Biochemist: The target is a response regulatory domain-containing protein from Methylophilaceae: MERERIHVMLVEDSALIREALREALDGSSVASFDGFAAGSAEAIALLRSRRFDMVVVDIELAHGTGFDVLQDINKPDFPYPPPITMVLTNHAYVIYRHRAQALGVKYFFDKSMHFDEAIEAIEKEANTLLDGNNR

The starting minibinder is: MTLTELLKKRRLLEIMIEAVQNHIADTKAQGSGKANRERVKALKGRLAELQNRKAATEAEIAEAES

Structure prediction before any mutation:
């Protein structure tokens, strides 16, 4: 069966947050989380092994940082078109926001305060990408 | 909204409530300075909002089961 959904990579070390995100998109007709990593090294390896449309990344991880992932996506040898990037973090400091923006991040959200907005943004981007692909 | 959809919504709200409760505890553990106290206050407001949404969802479940 051909998939009509965009592929989203999730970089998040909290099982609870992963479950929340998975449940929030379970009924989505346009987007699914079909790649996961708990640390930056694993995330970089997976992102280089297959193409994703979006990456949702936490800044503070048990191993490495989300900035390591974002920096790798921006390297000239990254093997795919760069995914749309979203930061979803409990550490929504101004300095982190500025650093993420400099790395091309399109969305920067606080996990606890703006969870709904993050989900809405994923679905909005999915609709845009799927509409473009159907042209 | 179907009963199945309402039960899924309740489960998501339960998970989000636990996640916010954990973040409140983590914020308190980081320190008691003004920035942390303001963060905790904002998180507690968010927690109350989620709890209200859960209660509303539970009322809808009760109606759907009657």

Structural biologist: Nothing here has been assayed; all structures and effects on binding are a model's predictions.

Biochemist: What does the binder mutation L43T do, in helix 2?

Structural biologist: It is predicted to impair binding severely. Leu43 only grazes the target's Ser112 and Met113, yet threonine leaves no reliable pose. Perhaps leucine supports the binder's own fold.

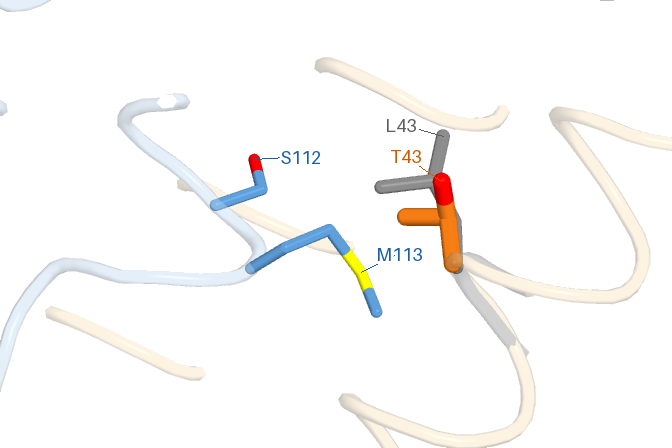
L43T overlaid on the template pose near target Ser112 and Met113, with the old side chain gray, the new orange and target residues blue. Only one of the repeated predictions is pictured each time, with dashes for its possible hydrogen bonds; a bond that most other predictions lack is treated as absent in the text.

Biochemist: And L43F?

Structural biologist: Also strongly deleterious in the prediction, with no dependable pose. Phenylalanine keeps the hydrophobicity, so leucine's size and shape may matter.

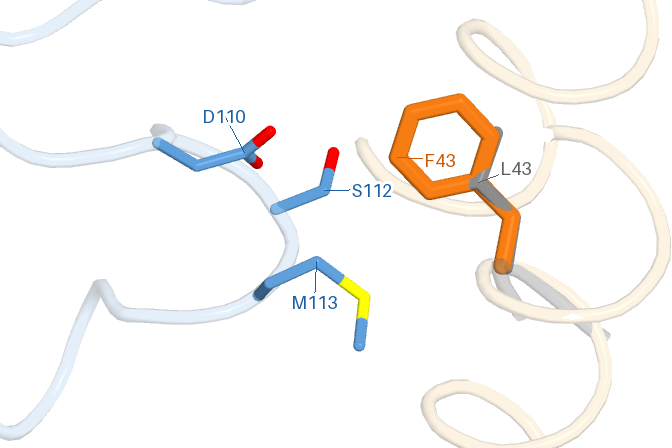
L43F overlaid on the template pose near target Asp110, Ser112 and Met113.

Biochemist: What about M16I, V20R, Q30T and R46L together?

Structural biologist: They are predicted to impair binding greatly. In the template, Met16 lies against the target's Phe115, Val20 against its Ser112, and Arg46 pairs with its Asp116. The variant has no credible placement, and no single mutation can be blamed.

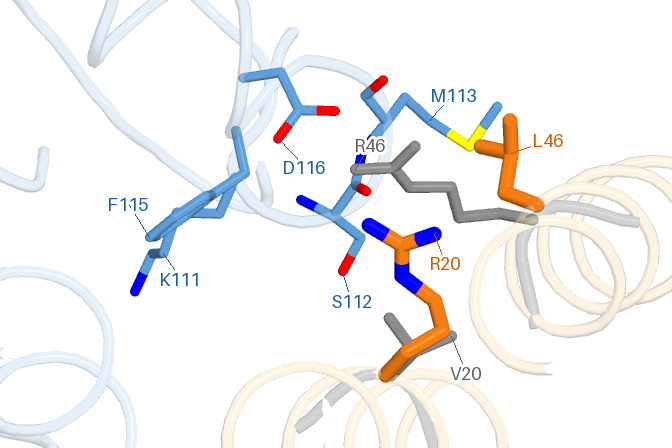
R46L and V20R overlaid on the template pose near target Ser112, Phe115 and Asp116.

Biochemist: Next, L12I, N22M, H23S and A42V?

Structural biologist: This set is predicted to be highly deleterious. Ile12 trades the target's Ala20 for its Glu23, and Ser23 keeps histidine's hydrogen bonds to target Asn90 and Ser112 but loses the packing. Val42 gains contact with target Met113, while Arg46 loses its salt bridge. Which matters most is unclear.

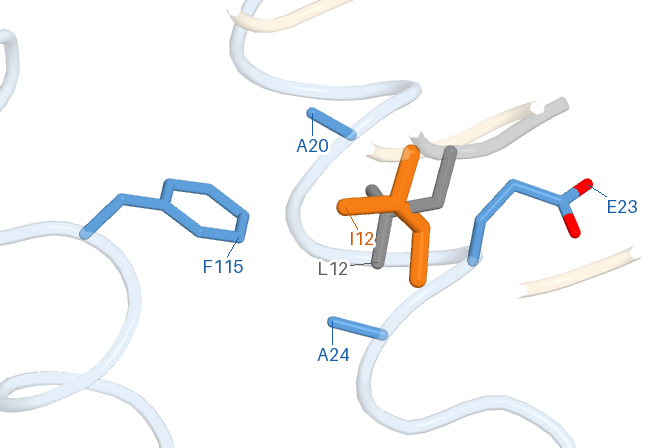
L12I with target Ala20, Glu23, Ala24 and Phe115.

Biochemist: What if helix 1 takes R11E?

Structural biologist: Predicted binding is badly impaired. Arg11 forms a salt bridge with the target's Glu19, whereas glutamate puts a negative charge beside its Glu19 and Glu23. Repulsion is the likely cause.

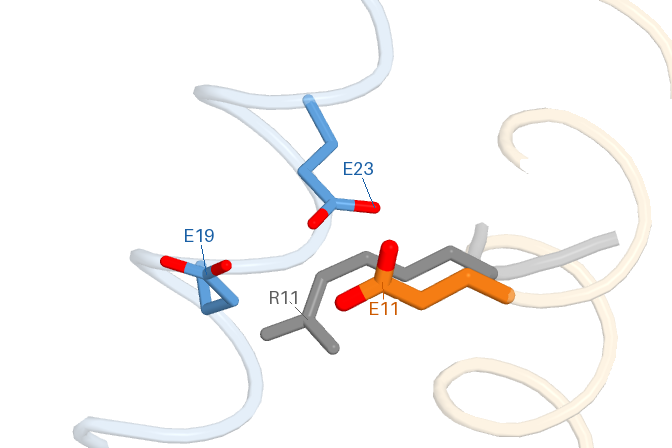
R11E with target Glu19 and Glu23.

Biochemist: How do K8H, A19G, R39A and A42W fare?

Structural biologist: They are predicted to be very deleterious, leaving the pose uncertain. Lys8 and Arg39 supply the template's salt bridges to target Asp26 and Asp110, and both are replaced. Glycine may also loosen helix 1.

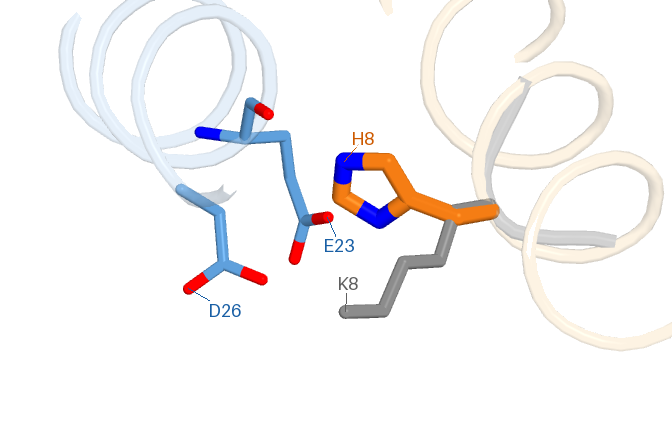
K8H overlaid on the template pose near target Glu23 and Asp26.

Biochemist: And A19L alone?

Structural biologist: It is predicted to be neutral, so the template stays. Leucine reaches further than alanine, packing against the target's Leu16 and Phe115, but Lys8 and Arg11 lose their salt bridges. The gains and losses may cancel.

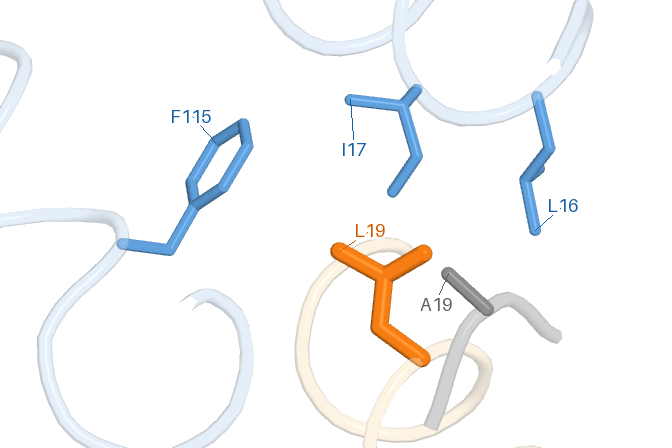
A19L with target Leu16, Ile17 and Phe115.

Biochemist: What of I15L, M16K, H23E and R39Y?

Structural biologist: The model predicts greatly impaired binding, without a trustworthy pose. All four positions contact the target in the template. Placing lysine's charge beside target Phe115 could be costly, though this round cannot isolate that.

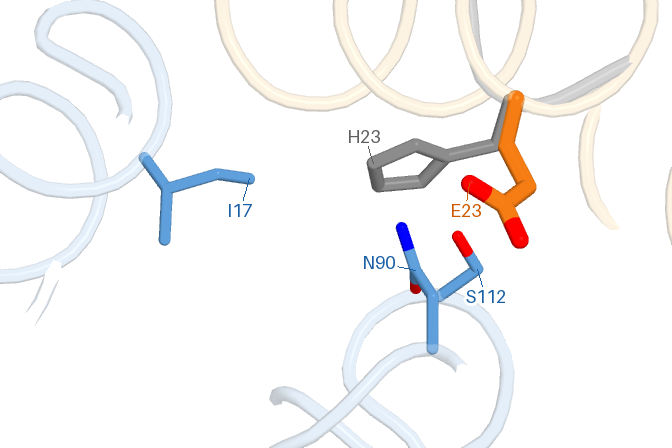
H23E overlaid on the template pose near target Ile17, Asn90 and Ser112.

Biochemist: Then R11W, L12V, E18D and R53E?

Structural biologist: Together they are predicted to be neutral, and none is kept. Trp11 exchanges the salt bridge for packing on target Glu23, and Val12 still reaches target Phe115. Asp18 loses touch with target Leu16, and Glu53 faces a like charge in target Asp116. The contacts do not explain this tolerance.

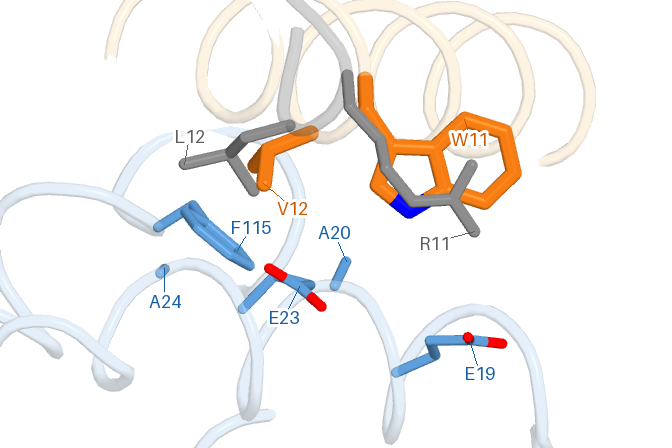
L12V and R11W with target Glu19, Glu23 and Phe115.

Biochemist: What does R46K do in helix 2?

Structural biologist: It is predicted to improve binding and joins the template. Lysine keeps the packing on target Met113 but gives up arginine's hydrogen bond to the target's Ser112 backbone and salt bridge to its Asp116. Those losses cannot explain a gain; possibly the slimmer cation fits more easily.

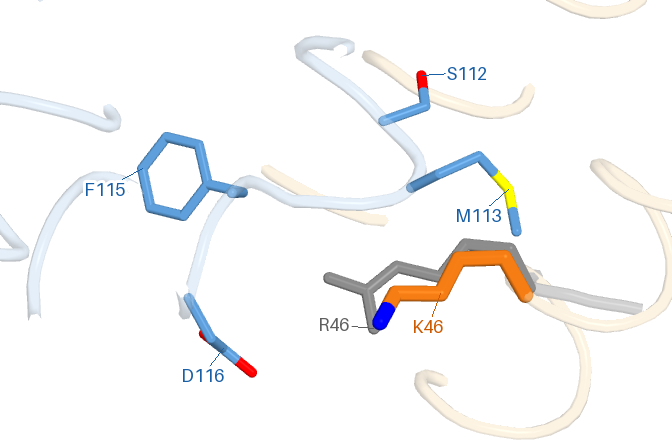
R46K with target Ser112, Met113 and Asp116.

Biochemist: And K8V on that template?

Structural biologist: A strongly deleterious effect is predicted. Lysine's salt bridge with target Asp26 disappears, and valine merely brushes target Glu23. This acidic edge seems to suit a long, positive side chain.

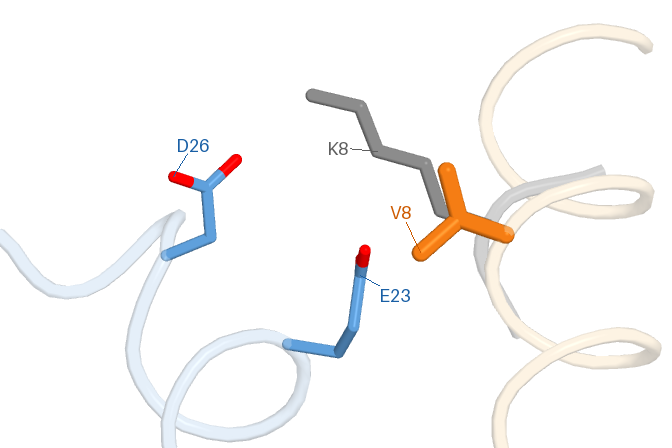
K8V with target Glu23 and Asp26.

Biochemist: How about I15L by itself?

Structural biologist: That is predicted to be beneficial, and it is carried forward. Leucine covers the same target residues, Leu16, Glu19 and Ala20, while binder Ala19 now packs against that Leu16 too. Branching further from the backbone may let the helices sit more snugly.

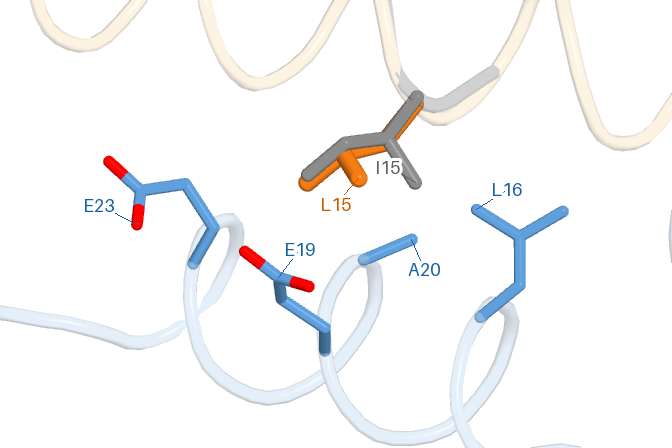
I15L with target Leu16, Glu19 and Ala20.

Biochemist: What follows from E18Q?

Structural biologist: It is predicted to be neutral and is not adopted. Both side chains rest on the target's Leu16, suggesting the charge contributes little.

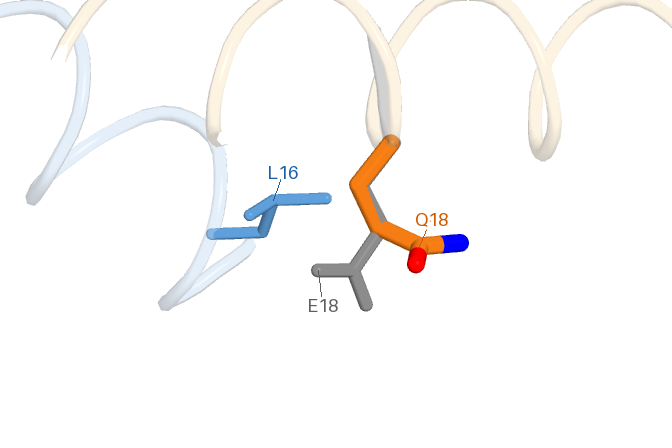
E18Q with target Leu16.

Biochemist: And E49F, in helix 2?

Structural biologist: It is predicted to impair binding sharply, with no settled pose. Glu49 has no consistent target contact, so the interface offers no explanation.

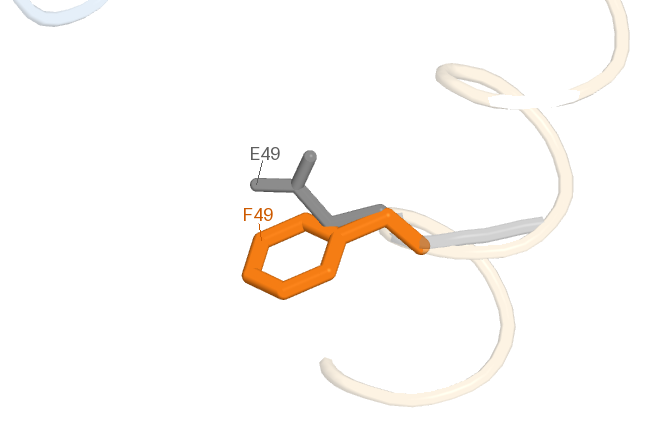
E49F overlaid on the template pose, with no target residue close enough to draw.

Biochemist: Suppose we take L15Y, H23L, R39Y and R53K?

Structural biologist: The combination is predicted to be severely deleterious. The binder shifts, and Tyr15 hydrogen-bonds to target Asn90 and Lys111. Leu23 cannot make histidine's hydrogen bonds, and positions 39 and 53 lose their salt bridges to target Asp110 and Asp116. The new contacts apparently fail to compensate.

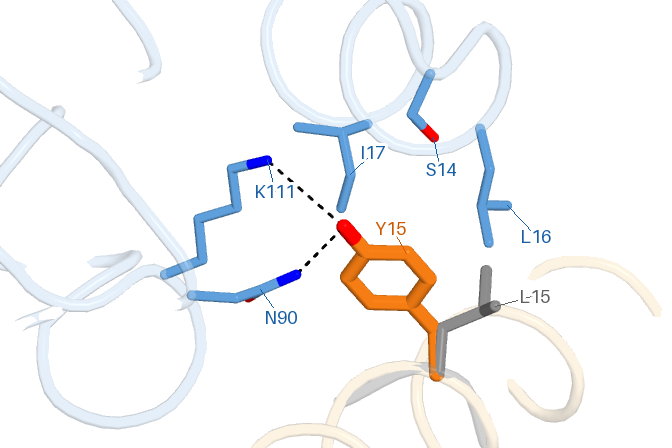
L15Y, with the old binder overlaid on the new pose, near target Leu16, Asn90 and Lys111.

Biochemist: What about M16L?

Structural biologist: Predicted binding is essentially unchanged, so methionine stays. Either residue lies against the target's Phe115, whose ring appears to accept both hydrophobic shapes.

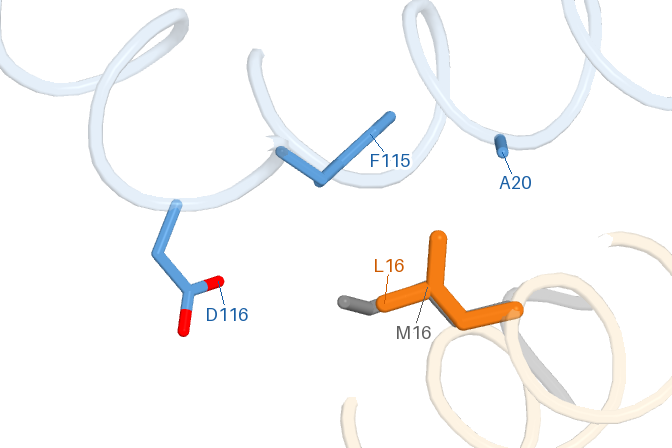
M16L with target Ala20, Phe115 and Asp116.

Biochemist: And L15M, R39L, K46E and R53E?

Structural biologist: They are predicted to impair binding heavily, and no convincing pose emerges. Helix 2 loses three positive charges and gains two negative ones, which plausibly clashes with the target's Asp110 and Asp116.

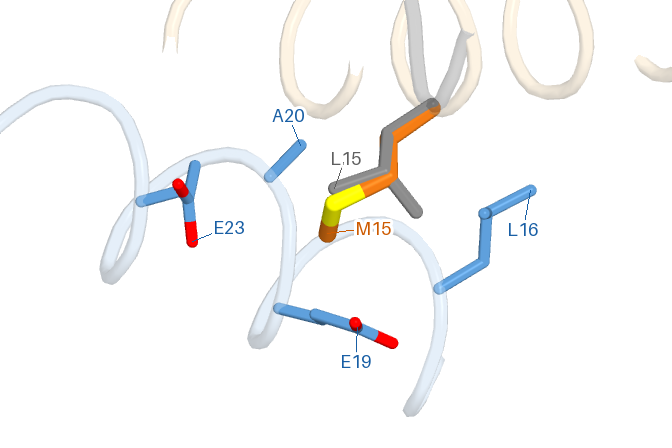
L15M overlaid on the template pose near target Leu16, Glu19 and Ala20.

Biochemist: What happens with L12I, E18A, H23E and E49F?

Structural biologist: They are predicted to be beneficial, and all four enter the template. The pose shifts: Phe49 now packs against target Ser112 and Met113, and binder Glu23 hydrogen-bonds to target Asn90 and His91. Ile12 keeps target Ala24 and Phe115, while Ala18 scarcely meets target Leu16. Lys8 and Arg11 leave their old partners for the target's Glu23. E49F alone is predicted to be deleterious, so context seems decisive, and no one mutation earns the credit.

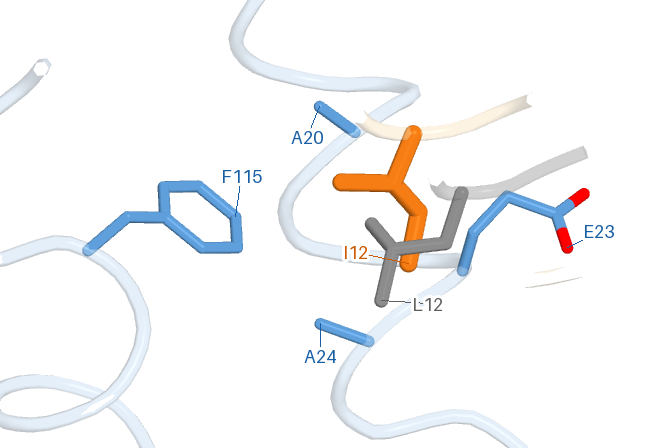
L12I with target Ala20, Glu23, Ala24 and Phe115.

Biochemist: Which design is best overall?

Structural biologist: This last one, carrying L12I, I15L, E18A, H23E, R46K and E49F. It has a confidently modelled interface and is predicted to bind far better than the start: MTLTELLKKRRILELMIAAVQNEIADTKAQGSGKANRERVKALKGKLAFLQNRKAATEAEIAEAES

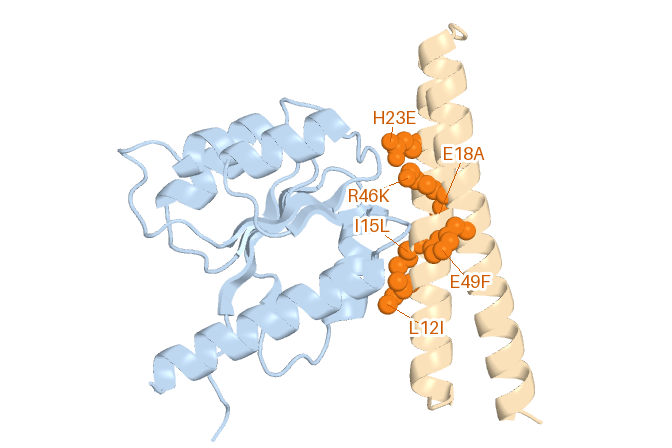
The final complex, target pale blue and binder pale orange, with side chains that differ from the start as orange spheres.

Biochemist: So what does this target want from a binder?

Structural biologist: The predictions favor a hydrophobic center bordered by polar partners. On helix 1, Ile12 and Met16 cover the target's Phe115, Leu15 lies over its Glu19 and Ala20, and Ala19 meets its Leu16 and Ile17. Position 23 seems to want a hydrogen-bonding side chain for target Asn90. On helix 2, Phe49 and Leu50 cover target Ser112, though the phenylalanine is favored only alongside its companion mutations.

Long, positive side chains suit the rim. Lys8 and Arg11 engage target Glu23, while Arg39, Lys46 and Arg53 pair with target Glu60, Asp110 and Asp116, respectively. The predictions disfavor an acid at 11, valine at 8, threonine or phenylalanine at 43, and combinations that strip several positive charges from helix 2.